Researcher: The target is an NlpC/P60 domain-containing protein from Halarcobacter anaerophilus, possibly just one domain of it, and the design is a 75-residue minibinder.

Target sequence: MDFYNKWKGVKYKFGGDDRKGIDCSAFTQKVFKEKFDLDIPRTTRTQVKIGTTVKKSELELGDLIFFKTGRVDRHVGIYIGEGKFMHASIKGVKVTKLNKPFYKKAYWTSKRVIDQNPPYIASTTGI

Starting design: QSLVEKYQAESDELKAEIDELAEKDPELHAYGQEQYHLIPEEAEEDDDDDDEEAFWKKMVRKLKQLVKKLRKMLQ

In silico complex, binder last:
């Protein structure tokens, strides 16, 4: 929630990567860096190539969700549970239900970058 | 739903037309892409139920309006 409250309503800007304006793939980069300390690729088309493909029915918190919003247009968000994803939409950073008609039709694939939580995650970052 | 699929296909065709028109001018491209992505957000604001047919019918109507506007701007 604190992360979402920080970014909620930040305007969409194609190519943007800051609080003055951010695009969809830059937003997922910020989430992954802040929440998981992981660097993922800058663009949607490169982000879709990482991780392991996940079935829509098996989505878990943190999974990347990719959409084909046009013939060449792509979009990405991050699953936050309960059939919802967080993303930088044209109306700003927001939470949207995955089953809304536009996103239901546009759904393409999902990718899991964060494997199971290893028994000793803290040691890889602390010491 | 055959009507949902019909409207979805029509929206795809209209999106392709928007893309084609927008290729002719960079400012038109930016405008067209912005308006295209606003349309579904606006169409879903007034309808929070699962009426997919109503959503896609409205989507098609708004896309037709955008195509007309882009064509007028190119004249």
């Amino acid at each position: 929630m604190d992360f979402y409250n920080k970014w909620k309503g930040v305007k969409y800007k194609f190519g943007g990567d800051d609080r003055k304006g951010i695009d969809c793939s830059a937003f997922t980069q910020k989430v992954f860096k802040e929440k998981f300390d992981l660097d993922i690729p800058r663009t949607t088309r490169t982000q879709v190539k990482i991780g392991t493909t996940v079935k829509k029915s098996e989505l878990e918190l943190g999974d990347l969700i990719f959409f084909k919003t046009g013939r060449v247009d792509r979009h990405v968000g991050i699953y936050i549970g309960e059939g919802k994803f967080m993303h930088a939409s044209i109306k700003g950073v927001k939470v949207t239900k995955l089953n809304k008609p536009f996103y239901k039709k546009a759904y393409w694939t999902s990718k899991r970058v964060i494997d199971q939580n290893p028994p000793y995650i803290a040691s890889t970052t602390g010491i | 739903q055959s009507l949902v699929e019909k409207y979805q296909a029509e929206s795809d065709e209209l999106k392709a037309e928007i893309d084609e028109l927008a290729e002719k001018d960079p400012e038109l491209h930016a405008y067209g892409q912005e308006q295209y992505h606003l349309i579904p957000e606006e169409a879903e604001e007034d309808d929070d139920d699962d009426d997919e047919e109503a959503f896609w019918k409205k989507m098609v109507r708004k896309l037709k309006q955008l195509v007309k506007k882009l064509r007028k701007m190119l004249q």

What is the site like?

Modeller: It includes target loops at T69–D73 and S89–K91, strand residue K94, and a stretch running from K100 into the P101–K105 helix. Lysines lie alongside nonpolar I90, P101 and F102. All structures and effects here are computed predictions, with no binding measurements behind them.

Researcher: The first step makes the binder replacements H37→Q in helix 2 and F55→P in helix 3. What happens?

Modeller: Predicted binding is much weaker. H37 originally rests against target I90, and F55 against P101 and F102, but the variant cannot be placed reliably. Proline may disrupt helix 3, though the replacements aren't tested separately.

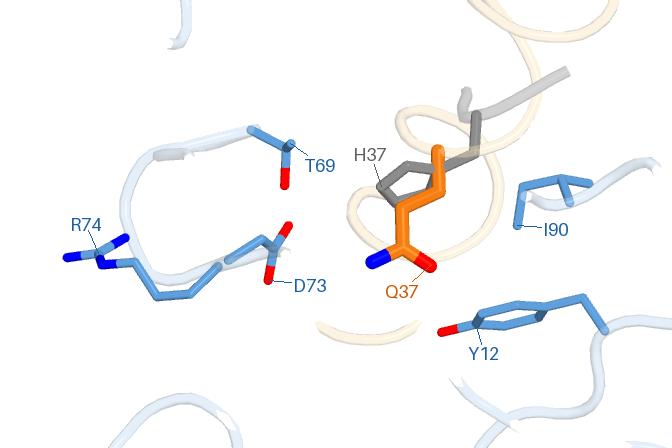
H37→Q near target Y12, D73 and I90, with the old side chain gray, the new one orange and target residues blue. Only one of the repeated predictions is pictured each time, with dashes for its possible hydrogen bonds; only those that persist from model to model count as bonds in the text.

Researcher: What about H29→W in helix 2 with W56→F in helix 3?

Modeller: The calculation strongly disfavors them, leaving the binding position uncertain. H29 has no consistent target contact, whereas W56 spans target P101, F102 and K105. A smaller ring may cover that patch poorly, but W29 could also contribute.

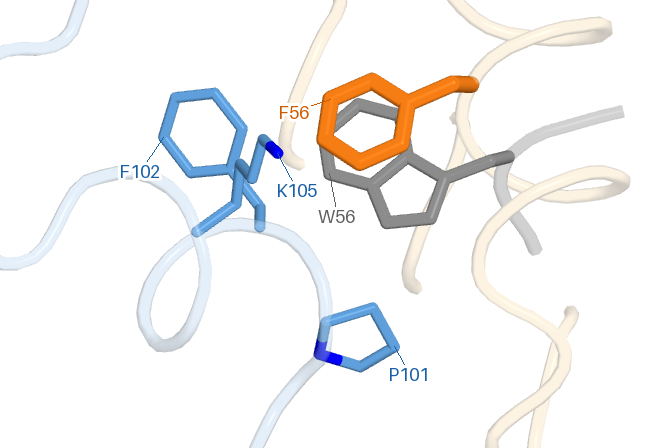
W56→F beside target P101, F102 and K105.

Researcher: And H37→M with P40→I, both in helix 2?

Modeller: This is a better predicted binder and becomes the running best. M37 keeps the contact with target I90 and adds Y12 and S89, while I40 meets F102 as the proline does. Binder E41 switches its hydrogen bond from target Y103 to S89. Better nonpolar packing or a more regular helix could explain the gain.

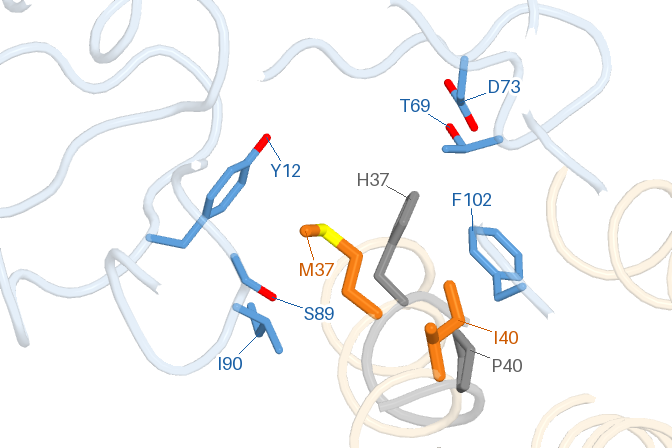
H37→M and P40→I with target Y12, S89, I90 and F102.

Researcher: How do Q33→N and E41→P fare in that helix?

Modeller: They are predicted to destabilize the complex. The shorter N33 loses a hydrogen bond to target D73. P41 still touches I90 and K91, but cannot reproduce glutamate's salt bridge to K94 or hydrogen bond to S89. A new bridge from binder D49 to target K97 apparently doesn't compensate.

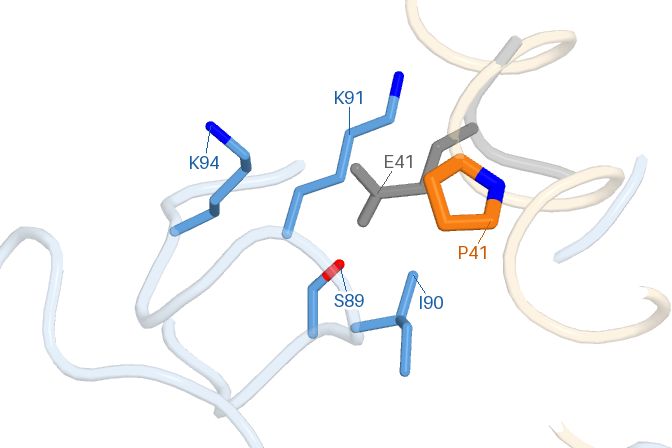
E41→P near target S89, I90, K91 and K94.

Researcher: Next comes M37→V, with D47→F in the loop after helix 2.

Modeller: Predicted binding is about the same, so neither is kept. V37 retains target I90 but loses Y12 and S89. F47 lies against P101, where aspartate only grazes K100. The effects may be small, or may cancel.

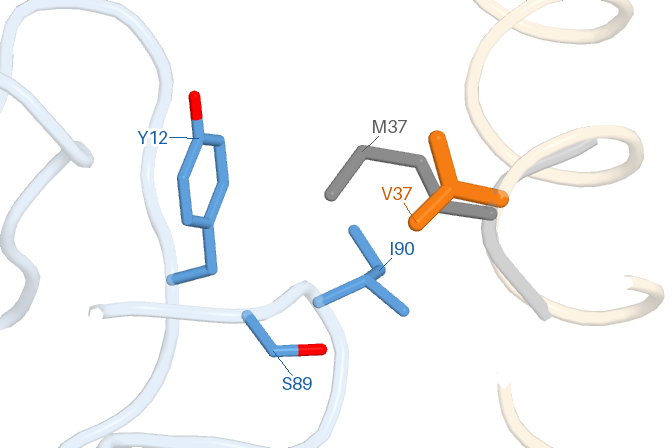
M37→V beside target Y12, S89 and I90.

Researcher: What do A9→E in helix 1 and L63→T in helix 3 do?

Modeller: The calculation favors them, and both enter the running best. Neither position consistently touches the target, before or after. Elsewhere, binder Q33 settles against target D73, and Y36 loses its hydrogen bond to the T69 backbone. These contacts don't explain the gain.

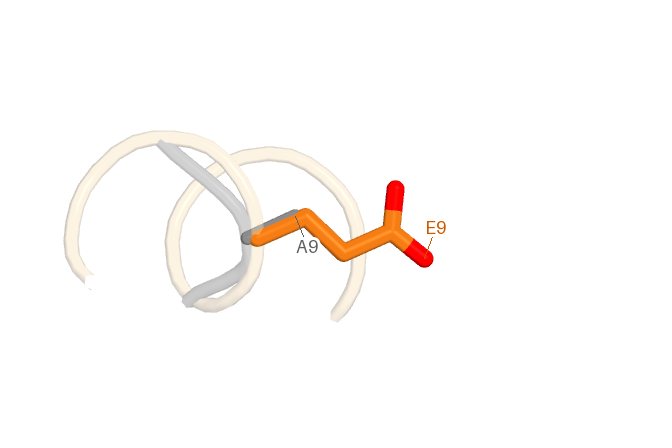
A9→E, with no target residue close enough to be drawn.

Researcher: Back in helix 2, what about Q33→G and Y36→K?

Modeller: That makes a poorer predicted binder. G33 loses contact with target D73, and position 36 trades aromatic packing against F102 for a salt bridge to D73. Binder K15 loses its own bridge there, so the lysines may compete. Glycine may also loosen the helix.

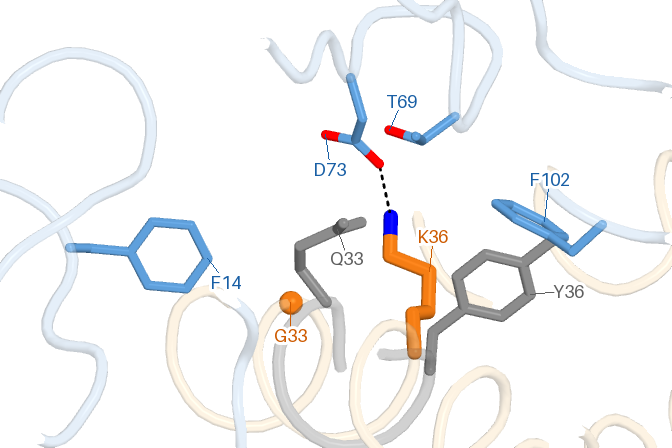
Y36→K and Q33→G near target F14, T69, D73 and F102.

Researcher: And Y36→Q paired with L38→W?

Modeller: Predicted binding is weaker. W38 touches target I90 and K91 just as leucine does, but Q36 leaves F102, and binder K15 again loses D73. Together with the previous step, this suggests that Y36's ring is useful.

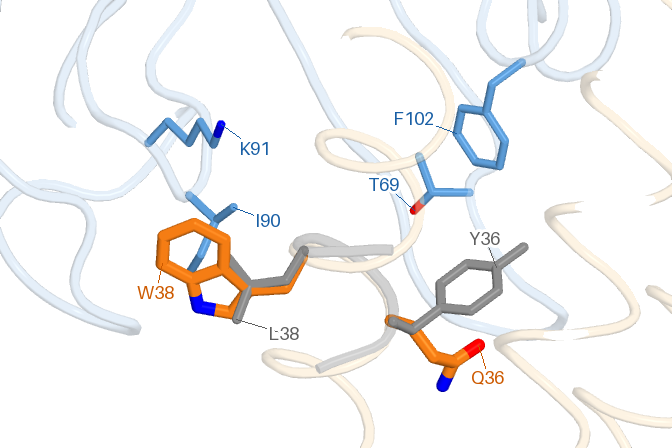
L38→W and Y36→Q with target T69, I90, K91 and F102.

Researcher: Suppose helix 2 takes H29→R and E44→A.

Modeller: The calculation shows little difference, and the running best stays. Position 29 only brushes the target either way. Alanine gives up E44's contacts with target K100 and Y103, which seem dispensable in this design.

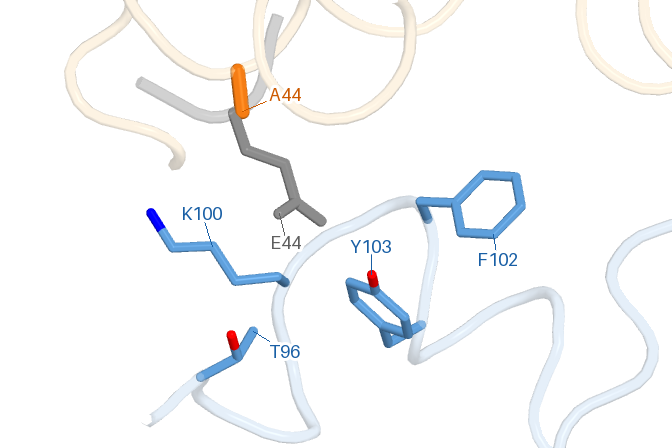
E44→A near target K100, F102 and Y103.

Researcher: What follows from D19→E in helix 1 and F55→I in helix 3?

Modeller: They are predicted to stabilize the complex, and both are carried forward. D19 already hydrogen-bonds to the backbone of target R71. The longer E19 lies along G70–D73 and bonds to the backbone of V72 and D73 too, despite D73's like charge. I55 keeps P101 but loses F102. Either replacement could be responsible.

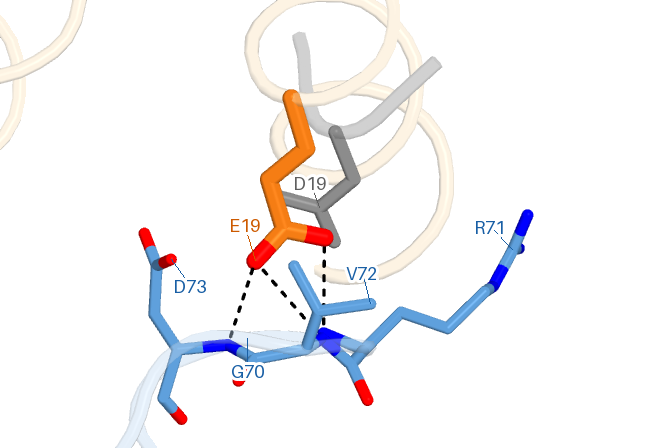
D19→E along target G70, R71, V72 and D73.

Researcher: What if E19→D and M37→H restore those original residues?

Modeller: Predicted binding hardly changes, and the running best stands. D19 loses the backbone bonds while remaining near target D73. H37 keeps I90 but lacks the F102 contact that methionine now makes. This cautions against crediting the earlier gains to E19 or M37 alone.

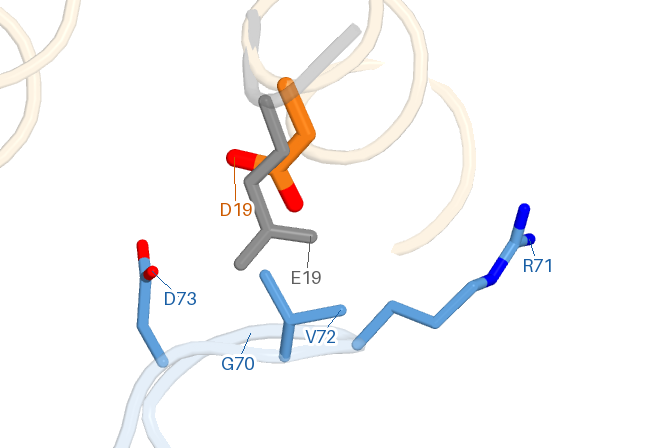
E19→D beside the target's G70–D73 loop.

Researcher: How about Y36→V and I40→L in helix 2?

Modeller: The result is a far poorer predicted binder. L40 still meets target F102, but V36 doesn't, and binder K15 loses its salt bridge to D73. Every Y36 replacement tried shares those losses, which implicates the tyrosine, although each comes with another change.

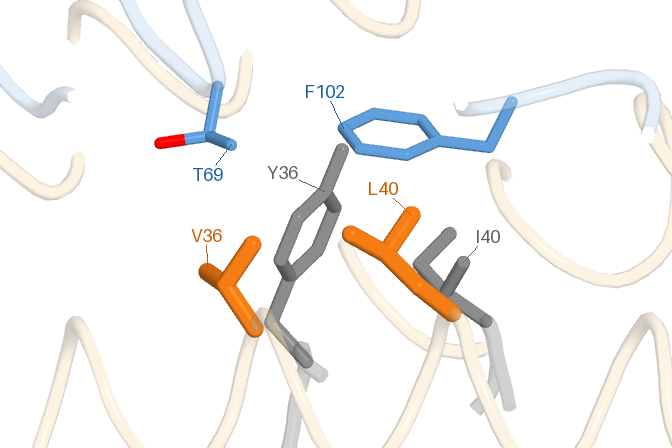
I40→L and Y36→V near target T69 and F102.

Researcher: And E42→W in helix 2 with D47→W in the loop?

Modeller: They are neither favored nor disfavored, and aren't kept. W42 loses a marginal contact with target K91, while W47 spreads over N99, K100 and P101. As with F47, extra contact at this edge brings no evident benefit.

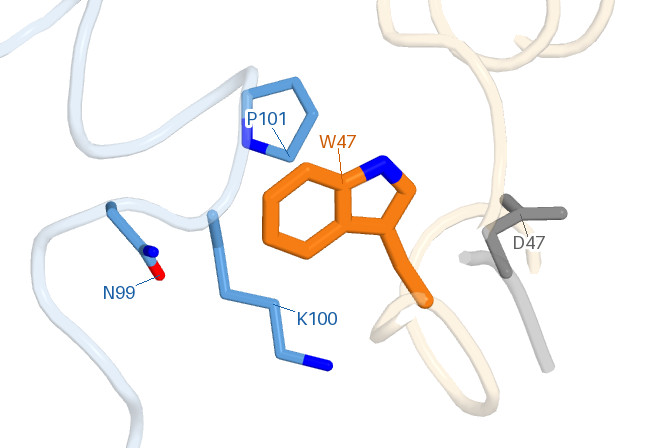
D47→W against target N99, K100 and P101.

Researcher: Take E19→R in helix 1 with E45→I in helix 2.

Modeller: These are predicted to destabilize the complex greatly. R19 only skims target V72 and D73, despite complementing D73's charge, and I45 cannot keep the salt bridge to K91. Since D19 also loses the backbone bonds without evident cost, the missing bridge or arginine's bulk and charge seem likelier causes.

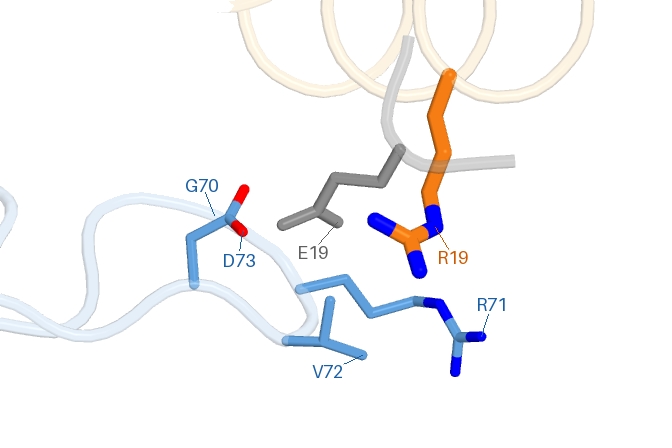
E19→R near target G70, R71, V72 and D73.

Researcher: What happens with E41→Q and E44→R in helix 2?

Modeller: Predicted binding is far weaker, with no dependable placement. In the running best, E41 bridges to target K94 and hydrogen-bonds to Y103. E44 lies along K100–F102 and bonds to F102's backbone. Removing these acids and adding a positive charge probably suits the lysine-rich surface badly.

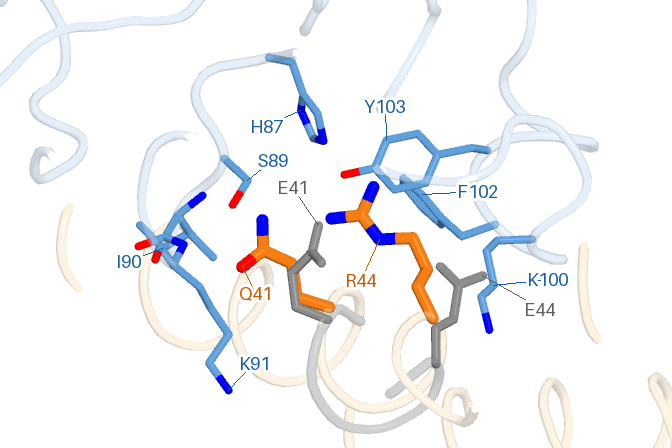
E44→R and E41→Q laid onto the earlier design's pose, near target K91, K100, F102 and Y103.

Researcher: And D12→E in helix 1 with D47→S in the loop?

Modeller: The complex is predicted to be about as stable, so the running best remains. E12 preserves the salt bridge to target K105, suggesting that either acid serves. S47 gives up only a glancing contact with K100.

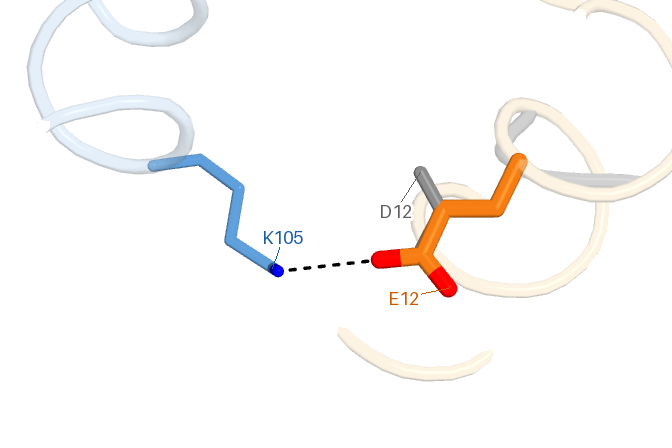
D12→E beside target K105.

Researcher: How does M37→V do alongside E41→H?

Modeller: The pair is heavily disfavored by the calculation, and its position on the target is unresolved. V37 is tolerated in an earlier design, so suspicion falls on H41. A mostly neutral histidine would be a poor substitute for glutamate opposite target K94.

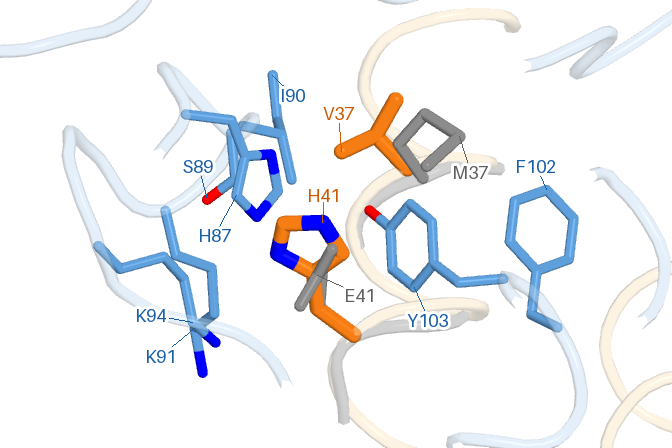
E41→H and M37→V laid onto the earlier design's pose, near target I90, K91, K94 and Y103.

Researcher: And M37→H alongside E44→L?

Modeller: Predicted binding is much weaker, again without a trustworthy arrangement. H37 is tolerated alongside D19, which points toward L44. Leucine cannot make glutamate's hydrogen bond to the target's F102 backbone. Yet alanine is tolerated here earlier, so leucine's bulk or the changed surroundings may matter.

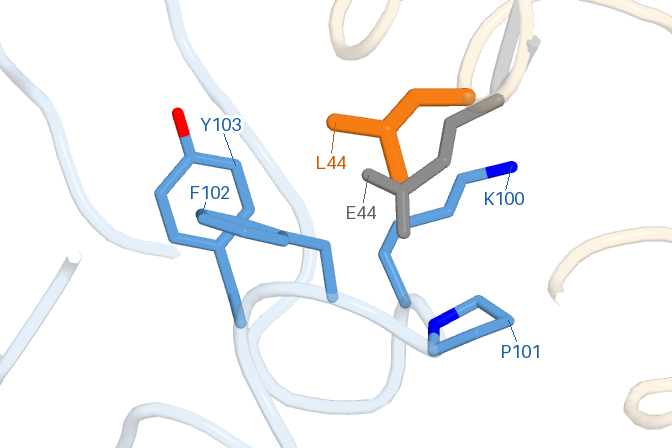
E44→L laid onto the earlier design's pose, beside target K100, P101, F102 and Y103.

Researcher: What about D12→Q in helix 1 with W56→V in helix 3?

Modeller: The calculation disfavors them. Neutral Q12 loses the salt bridge to target K105, and the small V56 keeps P101 but reaches neither F102 nor K105. Both changes withdraw from K105, and either could account for the decline.

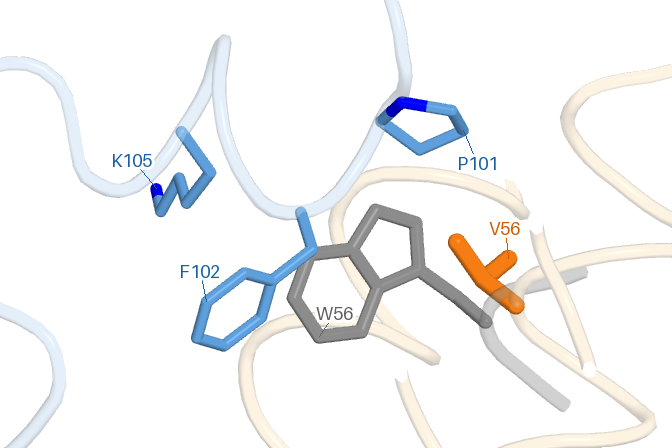
W56→V near target P101, F102 and K105.

Researcher: Which design is best overall?

Modeller: The one carrying A9→E, D19→E, H37→M, P40→I, F55→I and L63→T. Its predicted binding is far stronger than the starting design's, and its interface is modelled with confidence.

Final design: QSLVEKYQEESDELKAEIEELAEKDPELHAYGQEQYMLIIEEAEEDDDDDDEEAIWKKMVRKTKQLVKKLRKMLQ

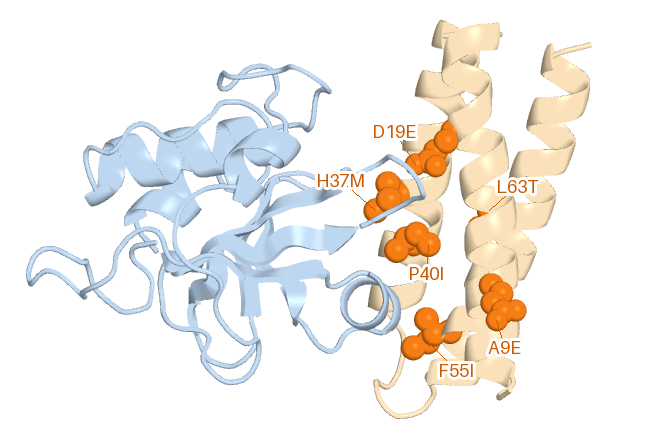
The final complex, with the target pale blue, the binder pale orange and side chains that differ from the start as orange spheres.

Researcher: So what does this target want from a binder?

Modeller: The predictions favor nonpolar cover for target P101 and F102, from aromatic Y36 and W56 together with I40, I55 and M59. Binder M37 and L38 cover target I90, though position 37 also accepts valine or histidine in some pairings.

Around that patch, they favor acids facing the target's lysines: E41 at K94, E45 at K91, and either acid at position 12 for K105. Binder E44 fits along K100–F102, while K15 and Q33 engage target D73. Position 19 accepts either acid, and loop position 47 is permissive.

With the caution that every replacement comes paired, the predictions argue against shrinking Y36 or W56, removing the acid at 12, 41 or 45, and placing arginine at 19 or arginine or leucine at 44. They also disfavor introducing proline or glycine into the helices that carry the interface.